# Side-chain replacements in a nanobody against a methionine–tRNA ligase

The target was the tRNA-binding domain of methionine–tRNA ligase from Parabacteroides distasonis.

Target sequence: DFMKLDIRVGTVLECVKVPKADKLLQFRIDDGLEKRTIVSGIAQHYKPEELVGKQVCFIANLAPRKLKGIVSEGMILSAENFDGKLAVITPEKEVKPGSEVK

Starting nanobody, numbered sequentially along the chain: QVQLVESGGGLVQAGGSLRLSCAASGYTSSVIAIGWFRQAPGKEREGVAAMILSDDYPLYADSVKGRFTISRDKGKNTVYLQMDSLKPEDTATYYCAALDLLLGKGDFTQWGQGTQVTVSS

Backbone model:
């Protein structure tokens, strides 16, 4: 049942490019309980070093999916303009990892 | 606020196909998903498919997997539901809905007027 999405804040612990996938970044996210891996298609907009230490909003209750052999356990939320500019959604002030977006 | 207008409904024979469109206007960056829901007379509204807009990631109810496909035209702010292999039990009013982070905590809160889909046997 996907009538409700569980949207949380997490802190990016690690971020690396996915080998042989020039559009994918692999994230290690502190979700307030454990560390989870999320793969996101934003490498054309961000270098990994820009994102480490940032907080992002992510969807926590998606079924895991495999992208280029990596199990991704969620989706990092971003906003995209009609002109193709993309930005990850971040809390304006630092919050505890795992905080609910509401 | 986003405004949603559904189109593409109609009468179709079982086994047939229809494509629903959801045109969005007043779209803001806080809208993170567009979904399709349906409600048949005397039944509760149920989720059918949704798209998480940042990655064009589709979600499907088990009852429609393999038969329905959600897609988006980014340039036109339009989300489509391609419905193939239709069955009489797919008969319902289909609603487009938006999930806006500023208006609800993970709930779809903004709804269109609905479009009728009738599948005859």
């Amino acid at each position: 049942d996907f009538m409700k999405l569980d949207i949380r804040v997490g802190t990016v612990l690690e971020c690396v490019k996915v080998p042989k996938a020039d559009k994918l970044l692999q994230f290690r996210i502190d979700d307030g309980l454990e560390k989870r891996t999320i793969v996101s298609g934003i490498a054309q907009h961000y270098k990994p070093e820009e994102l480490v230490g940032k907080q992002v909003c992510f969807i926590a209750n998606l079924a895991p999916r495999k992208l280029k052999g990596i199990v991704s356990e969620g989706m990092i939320l971003s906003a995209e303009n009609f002109d193709g500019k993309l930005a990850v959604i971040t809390p304006e002030k630092e919050v505890k990892p795992g905080s609910e977006v509401k | 606020q986003v405004q949603l207008v559904e189109s593409g409904g109609g009468l179709v024979q079982a086994g047939g196909s229809l494509r629903l469109s959801c045109a969005a206007s007043g779209y803001t960056s806080s809208v993170i998903a567009i979904g399709w829901f349906r409600q048949a007379p005397g039944k509760e509204r149920e989720g059918v498919a949704a798209m998480i807009l940042s990655d064009d990631y589709p979600l499907y109810a088990d009852s429609v997997k393999g038969r329905f496909t959600i897609s988006r035209d980014k340039g036109k702010n339009t989300v489509y539901l391609q419905m193939d292999s239709l069955k009489p039990e797919d008969t319902a009013t289909y609603y487009c809905a938006a999930l806006d982070l500023l208006l609800g905590k993970g709930d779809f809160t903004q709804w269109g007027q609905g479009t009728q889909v009738t599948v005859s046997s």

All structures and outcomes here were predicted computationally, and none was tested experimentally.

## Lysine at 32, glycine at 101

Lysine in place of Ile32, with glycine in place of Leu101, greatly reduced predicted binding. The original side chains had rested on the target's Leu77 and Ile7, respectively, and the candidate could not be placed reliably. Adding charge and removing a side chain probably disrupted this hydrophobic packing.

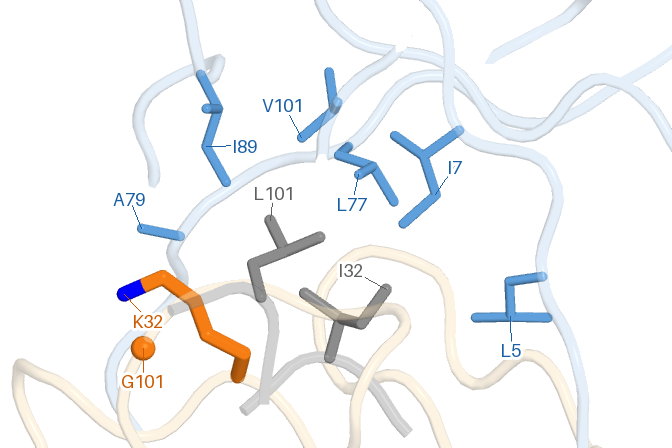
Lys32 and Gly101 near target Ile7 and Leu77, with old side chains gray, new ones orange and target residues blue. Dashes in these pictures mark polar contacts in a single prediction; the description keeps to bonds found in a majority of the models.

## Tyrosine at 59

Tyrosine in place of Leu59 was predicted to strengthen binding, and this candidate became the current lead. Leucine had touched the target's Phe2 and Leu62, whereas tyrosine met Met3 and Leu62. The binder's Phe37 switched from target Met3 to Phe2, and its Ala50 gained Met3. The broad ring may have fitted this nonpolar surface better.

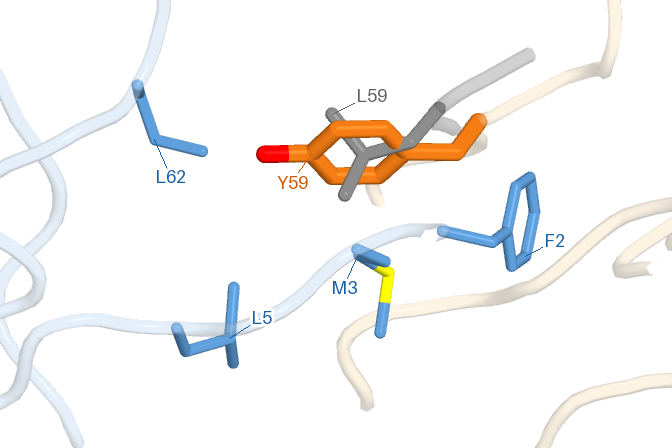
Tyrosine in place of Leu59, beside target Phe2, Met3 and Leu62.

## Aspartate at 54, proline at 108

The modelled interaction got weaker with aspartate in place of Ser54 and proline in place of Phe108. Aspartate hydrogen-bonded to target Ser78, which serine had only grazed, and proline kept the contact with target Met3. However, the binder's Ile32, Tyr59 and Leu101 lost target Leu77, Leu62 and Ile89, respectively, which perhaps outweighed the new bond.

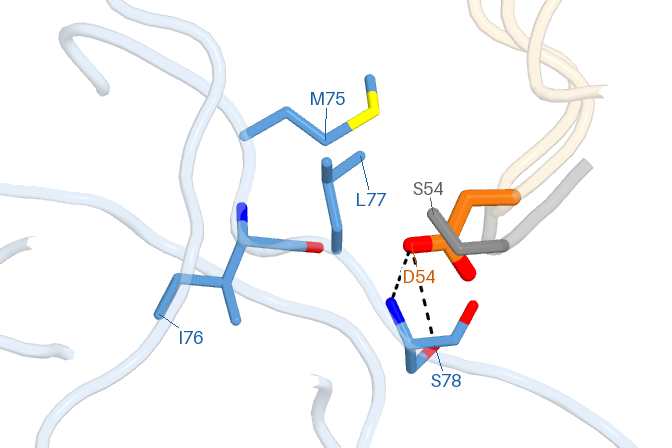
Aspartate in place of Ser54, beside target Met75, Leu77 and Ser78.

## Threonine at 55, aspartate at 106

Threonine in place of Asp55 and aspartate in place of Gly106 reduced predicted binding. Neutral threonine stayed against target Met75 but gave up the salt bridge to Arg65. Position 106 lost its main-chain hydrogen bond with target Leu5. Either loss could have mattered.

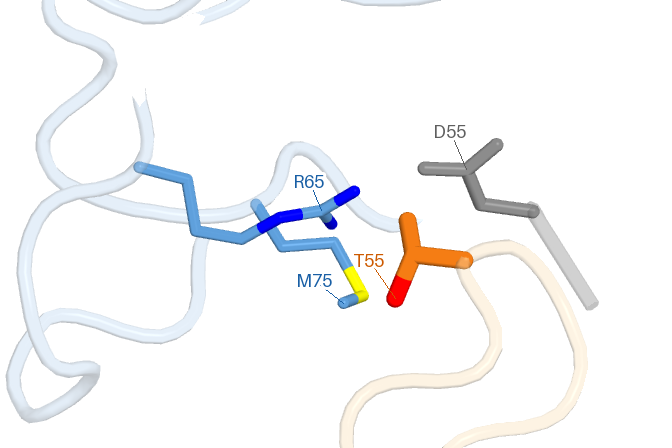
Threonine in place of Asp55, beside target Arg65 and Met75.

## Phenylalanine at 57 and 101

A candidate with phenylalanine in place of both Tyr57 and Leu101 was expected to be a weaker binder. The ring at 57 still lay against target Arg65 and Met75. Leu101 had reached target Ile7, Ile89 and Val101, but its replacement kept only Ile89, suggesting that a flat ring fitted this aliphatic patch less well.

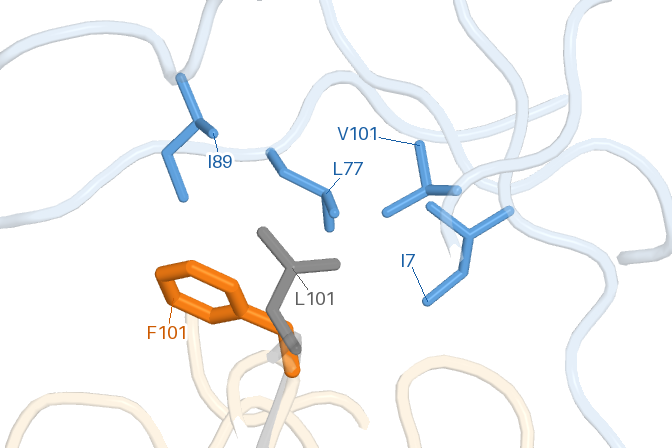
Phenylalanine in place of Leu101, near target Ile7, Ile89 and Val101.

## Glutamate at 55, asparagine at 107

With glutamate in place of Asp55 and asparagine in place of Asp107, predicted binding improved, and both entered the current lead. Glutamate preserved the salt bridge to target Arg65 and the contact with Met75. Asparagine stayed against target Lys4 but lost the salt bridge. Glutamate's longer reach may have helped, although this pair alone could not show that.

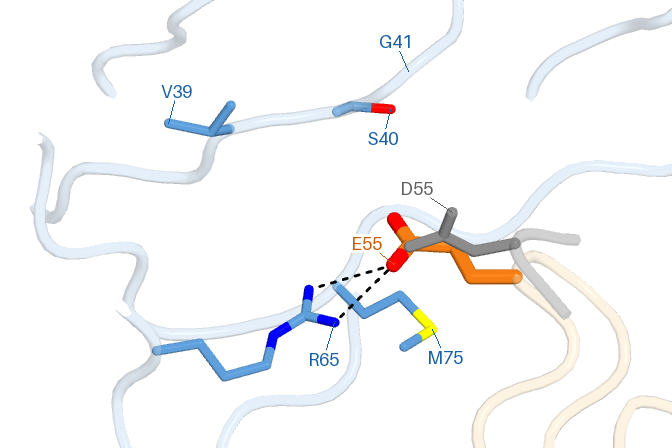
Glutamate in place of Asp55, beside target Arg65 and Met75.

## Methionine at 50

Methionine in place of Ala50 weakened the modelled interaction. Alanine had touched target Phe2 and Met3, while methionine met Met3 and Leu5. The binder's Ile52 lost Met3, and its Ser54 lost a hydrogen bond to the backbone of target Ser78. The added bulk probably displaced neighbouring residues.

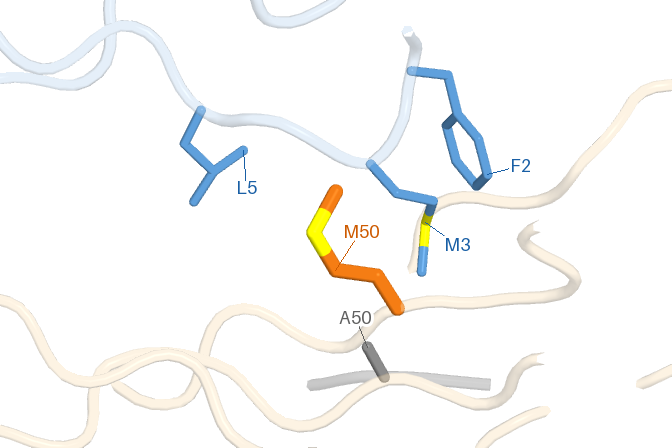
Methionine in place of Ala50, near target Phe2, Met3 and Leu5.

## Isoleucine at 50

Isoleucine in place of Ala50 was also predicted to weaken binding. It retained only target Phe2, and the binder's Ile52 and Ser54 suffered the same losses as before. Neither a flexible nor a branched hydrophobic side chain had helped, suggesting limited room.

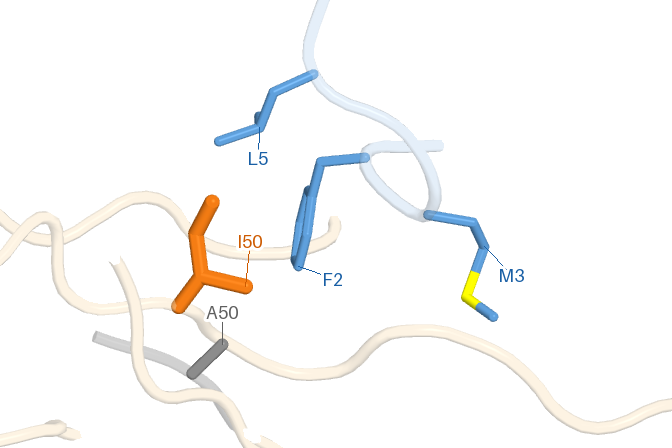
Isoleucine in place of Ala50, near target Phe2, Met3 and Leu5.

## Leucine at 59, serine at 106

Leucine in place of Tyr59, together with serine in place of Gly106, reduced predicted binding. Position 59 traded target Met3 and Leu62 for Phe2, undoing an earlier favourable replacement. Serine touched target Ile7 and bonded to the backbone of Val101, but lost glycine's bond to Leu5. Its own effect remained uncertain.

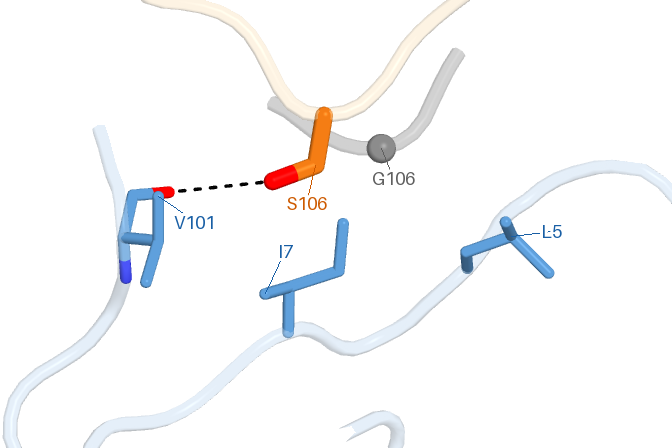
Serine in place of Gly106, near target Leu5, Ile7 and Val101.

## Aspartate at 107

Aspartate in place of Asn107 left predicted binding about unchanged, and the current lead kept asparagine. The salt bridge to target Lys4 returned without evident benefit, perhaps because water competed for the charges. This pointed to the binder's Glu55 as the source of the earlier paired gain.

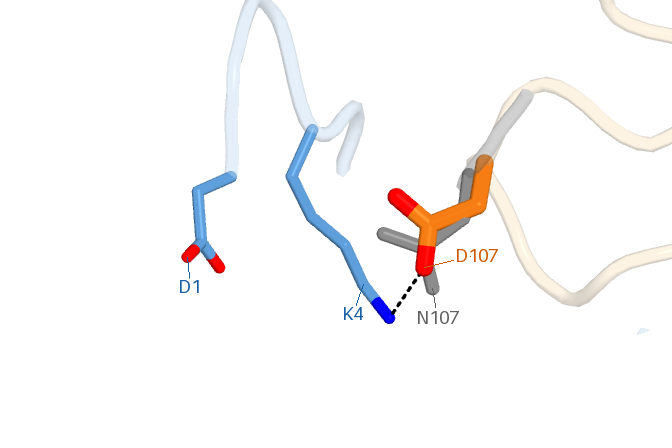
Aspartate in place of Asn107, near target Asp1 and Lys4.

## Leucine at 32

With leucine in place of Ile32, the modelled interaction got weaker. Leucine kept target Leu77 but lost Ile7, and the bond from binder Ser54 to target Ser78 disappeared. Since leucine and isoleucine are isomers, the position of the branch probably mattered.

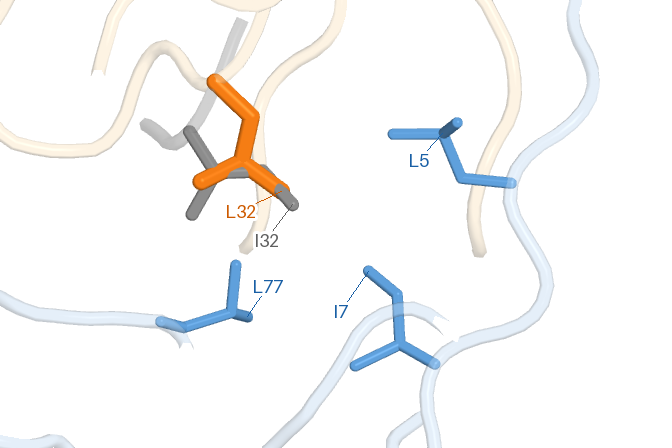
Leucine in place of Ile32, near target Ile7 and Leu77.

## Isoleucine at 55, valine at 108

Isoleucine in place of Glu55 and valine in place of Phe108 sharply reduced predicted binding. Isoleucine still touched target Arg65 and Met75 but could form no salt bridge. The shorter valine lost phenylalanine's contact with target Met3, and the nanobody shifted. Both losses plausibly contributed.

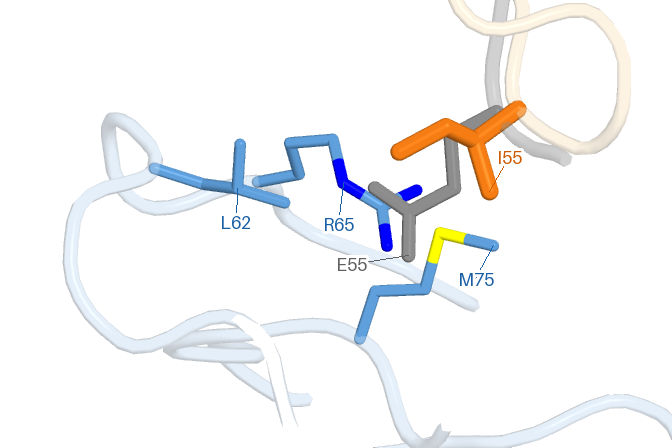
Isoleucine in place of Glu55 near target Arg65 and Met75, with the old binder overlaid on the new pose.

## Methionine at 54, glycine at 105

The candidate with methionine in place of Ser54 and glycine in place of Lys105 was expected to be a stronger binder, and became the current lead. Methionine exchanged serine's hydrogen bond to target Ser78 for packing against Met75 and Leu77. Glycine largely gave up lysine's contact with target Lys102, while the binder's Ile52 traded target Met3 for Leu5 and Leu62. Better hydrophobic burial was a plausible cause, but neither replacement was tested alone.

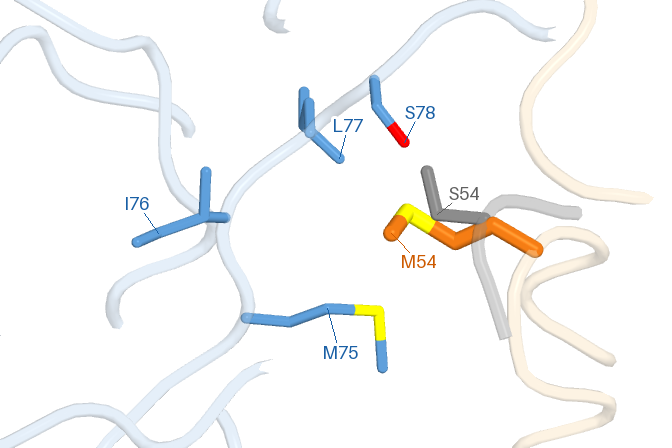
Methionine in place of Ser54, beside target Met75, Leu77 and Ser78.

## Alanine at 57, glutamate at 108

Alanine in place of Tyr57 and glutamate in place of Phe108 made the modelled interaction far weaker. Alanine kept target Arg65 but lost Leu62 and Met75, while glutamate left target Met3 and found no lasting partner. The nanobody moved, probably because both rings had covered nonpolar surface.

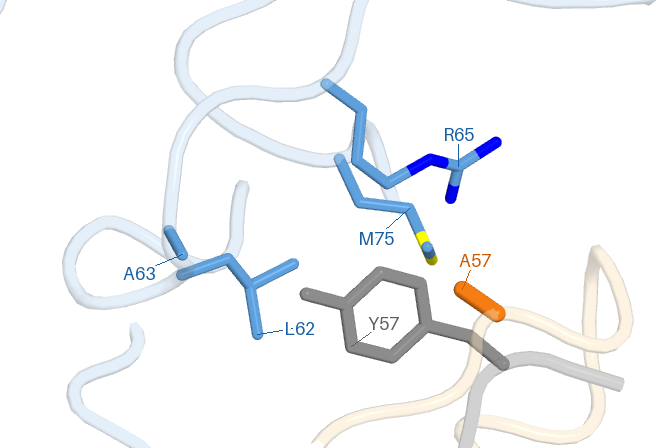
Alanine in place of Tyr57, near target Leu62, Arg65 and Met75.

## Leucine at 106, tyrosine at 107

Leucine in place of Gly106 and tyrosine in place of Asn107 were predicted to weaken binding. Leucine reached target Ile7, but the backbone bond to Leu5 vanished, as did position 107's contact with target Lys4. Every candidate lacking Gly106 had lost that bond, suggesting that it depended on glycine's small size or flexibility.

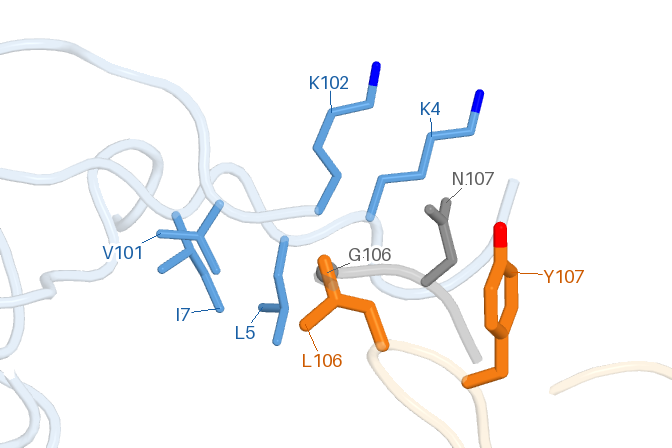
The Leu106 and Tyr107 replacements, near target Lys4, Leu5 and Ile7.

## Valine at 52, tyrosine at 99

With valine in place of Ile52 and tyrosine in place of Leu99, predicted binding fell. Valine kept target Leu5, Ile59 and Met75 but lost Leu62. Tyrosine retained target Leu5 and added Ile7. The nanobody settled differently and its Met54 left target Leu77, so either size change may have disturbed the fit.

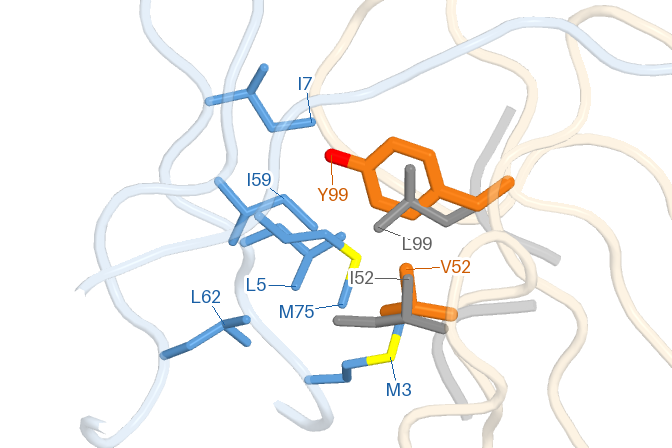
The Val52 and Tyr99 replacements, near target Leu5, Ile7, Ile59 and Leu62.

## Tyrosine at 55, isoleucine at 57

Tyrosine in place of Glu55 and isoleucine in place of Tyr57 greatly weakened the modelled interaction. The new tyrosine bonded to the backbone of target Gly41 and kept Met75, but the Arg65 salt bridge was gone. Isoleucine lost target Leu62 and only brushed Arg65 and Met75. The added bond apparently could not compensate.

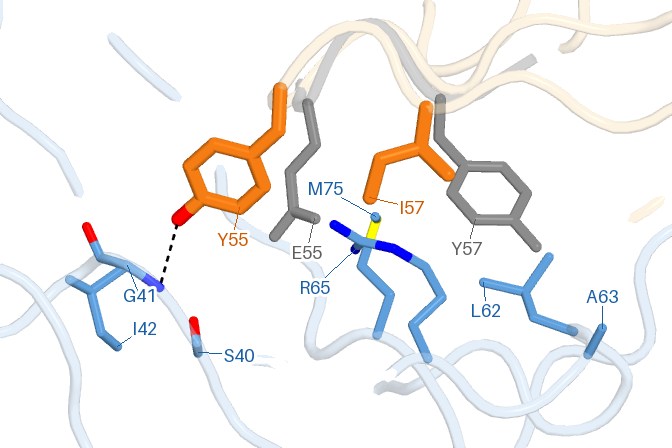
The Tyr55 and Ile57 replacements, near target Gly41, Arg65 and Met75.

## Serine at 32, valine at 57

Serine in place of Ile32, with valine in place of Tyr57, was expected to give a much weaker binder. Isoleucine had covered target Leu77, and tyrosine had spanned target Leu62, Arg65 and Met75. No dependable arrangement emerged, possibly because the smaller side chains offered too little packing surface.

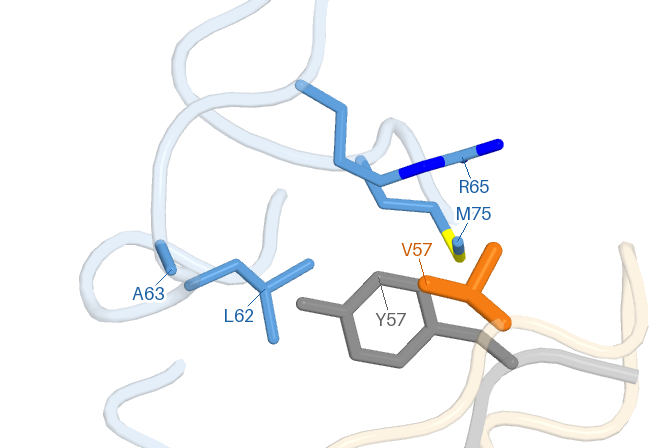
Valine in place of Tyr57, near target Leu62, Arg65 and Met75.

## The resulting design and the target's preferences

The best candidate carried Met54, Glu55, Tyr59, Gly105 and Asn107. Its interface was modelled with confidence, and predicted binding was far stronger than at the start.

Final sequence: QVQLVESGGGLVQAGGSLRLSCAASGYTSSVIAIGWFRQAPGKEREGVAAMILMEDYPYYADSVKGRFTISRDKGKNTVYLQMDSLKPEDTATYYCAALDLLLGGGNFTQWGQGTQVTVSS

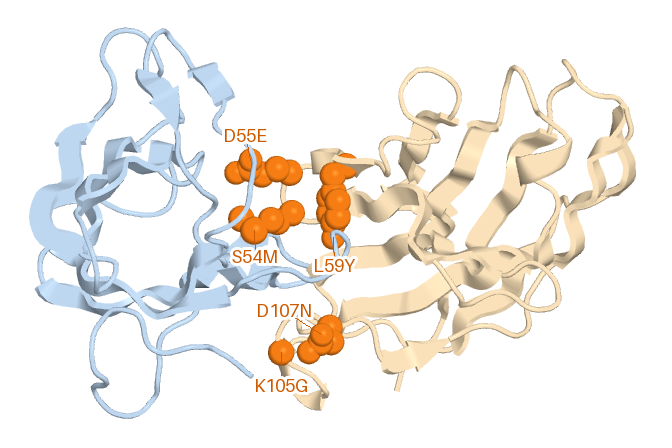
The final complex, with the target pale blue, the binder pale orange and side chains that differ from the start as orange spheres.

The predictions favoured a largely hydrophobic binding face with closely fitted shapes. The binder's branched Ile32, Ile52, Leu99 and Leu101 covered nonpolar surface including target Leu5, Ile7, Ile59 and Leu77, and its Met54 lay on target Met75 and Leu77. Aromatic rings appeared to suit position 57, against target Leu62, Arg65 and Met75, and positions 59 and 108, around target Met3.

Among polar contacts, the predictions favoured an acid at 55, preferably glutamate, facing target Arg65, and glycine at 106, bonded to the backbone of target Leu5. Position 107 accepted either asparagine or aspartate. They argued against enlarging the binder's Ala50 or reshaping its Ile32 and, on the less certain evidence of paired replacements, against removing the charge at 55, the rings at 57 and 108, the leucine at 101 or the glycine at 106.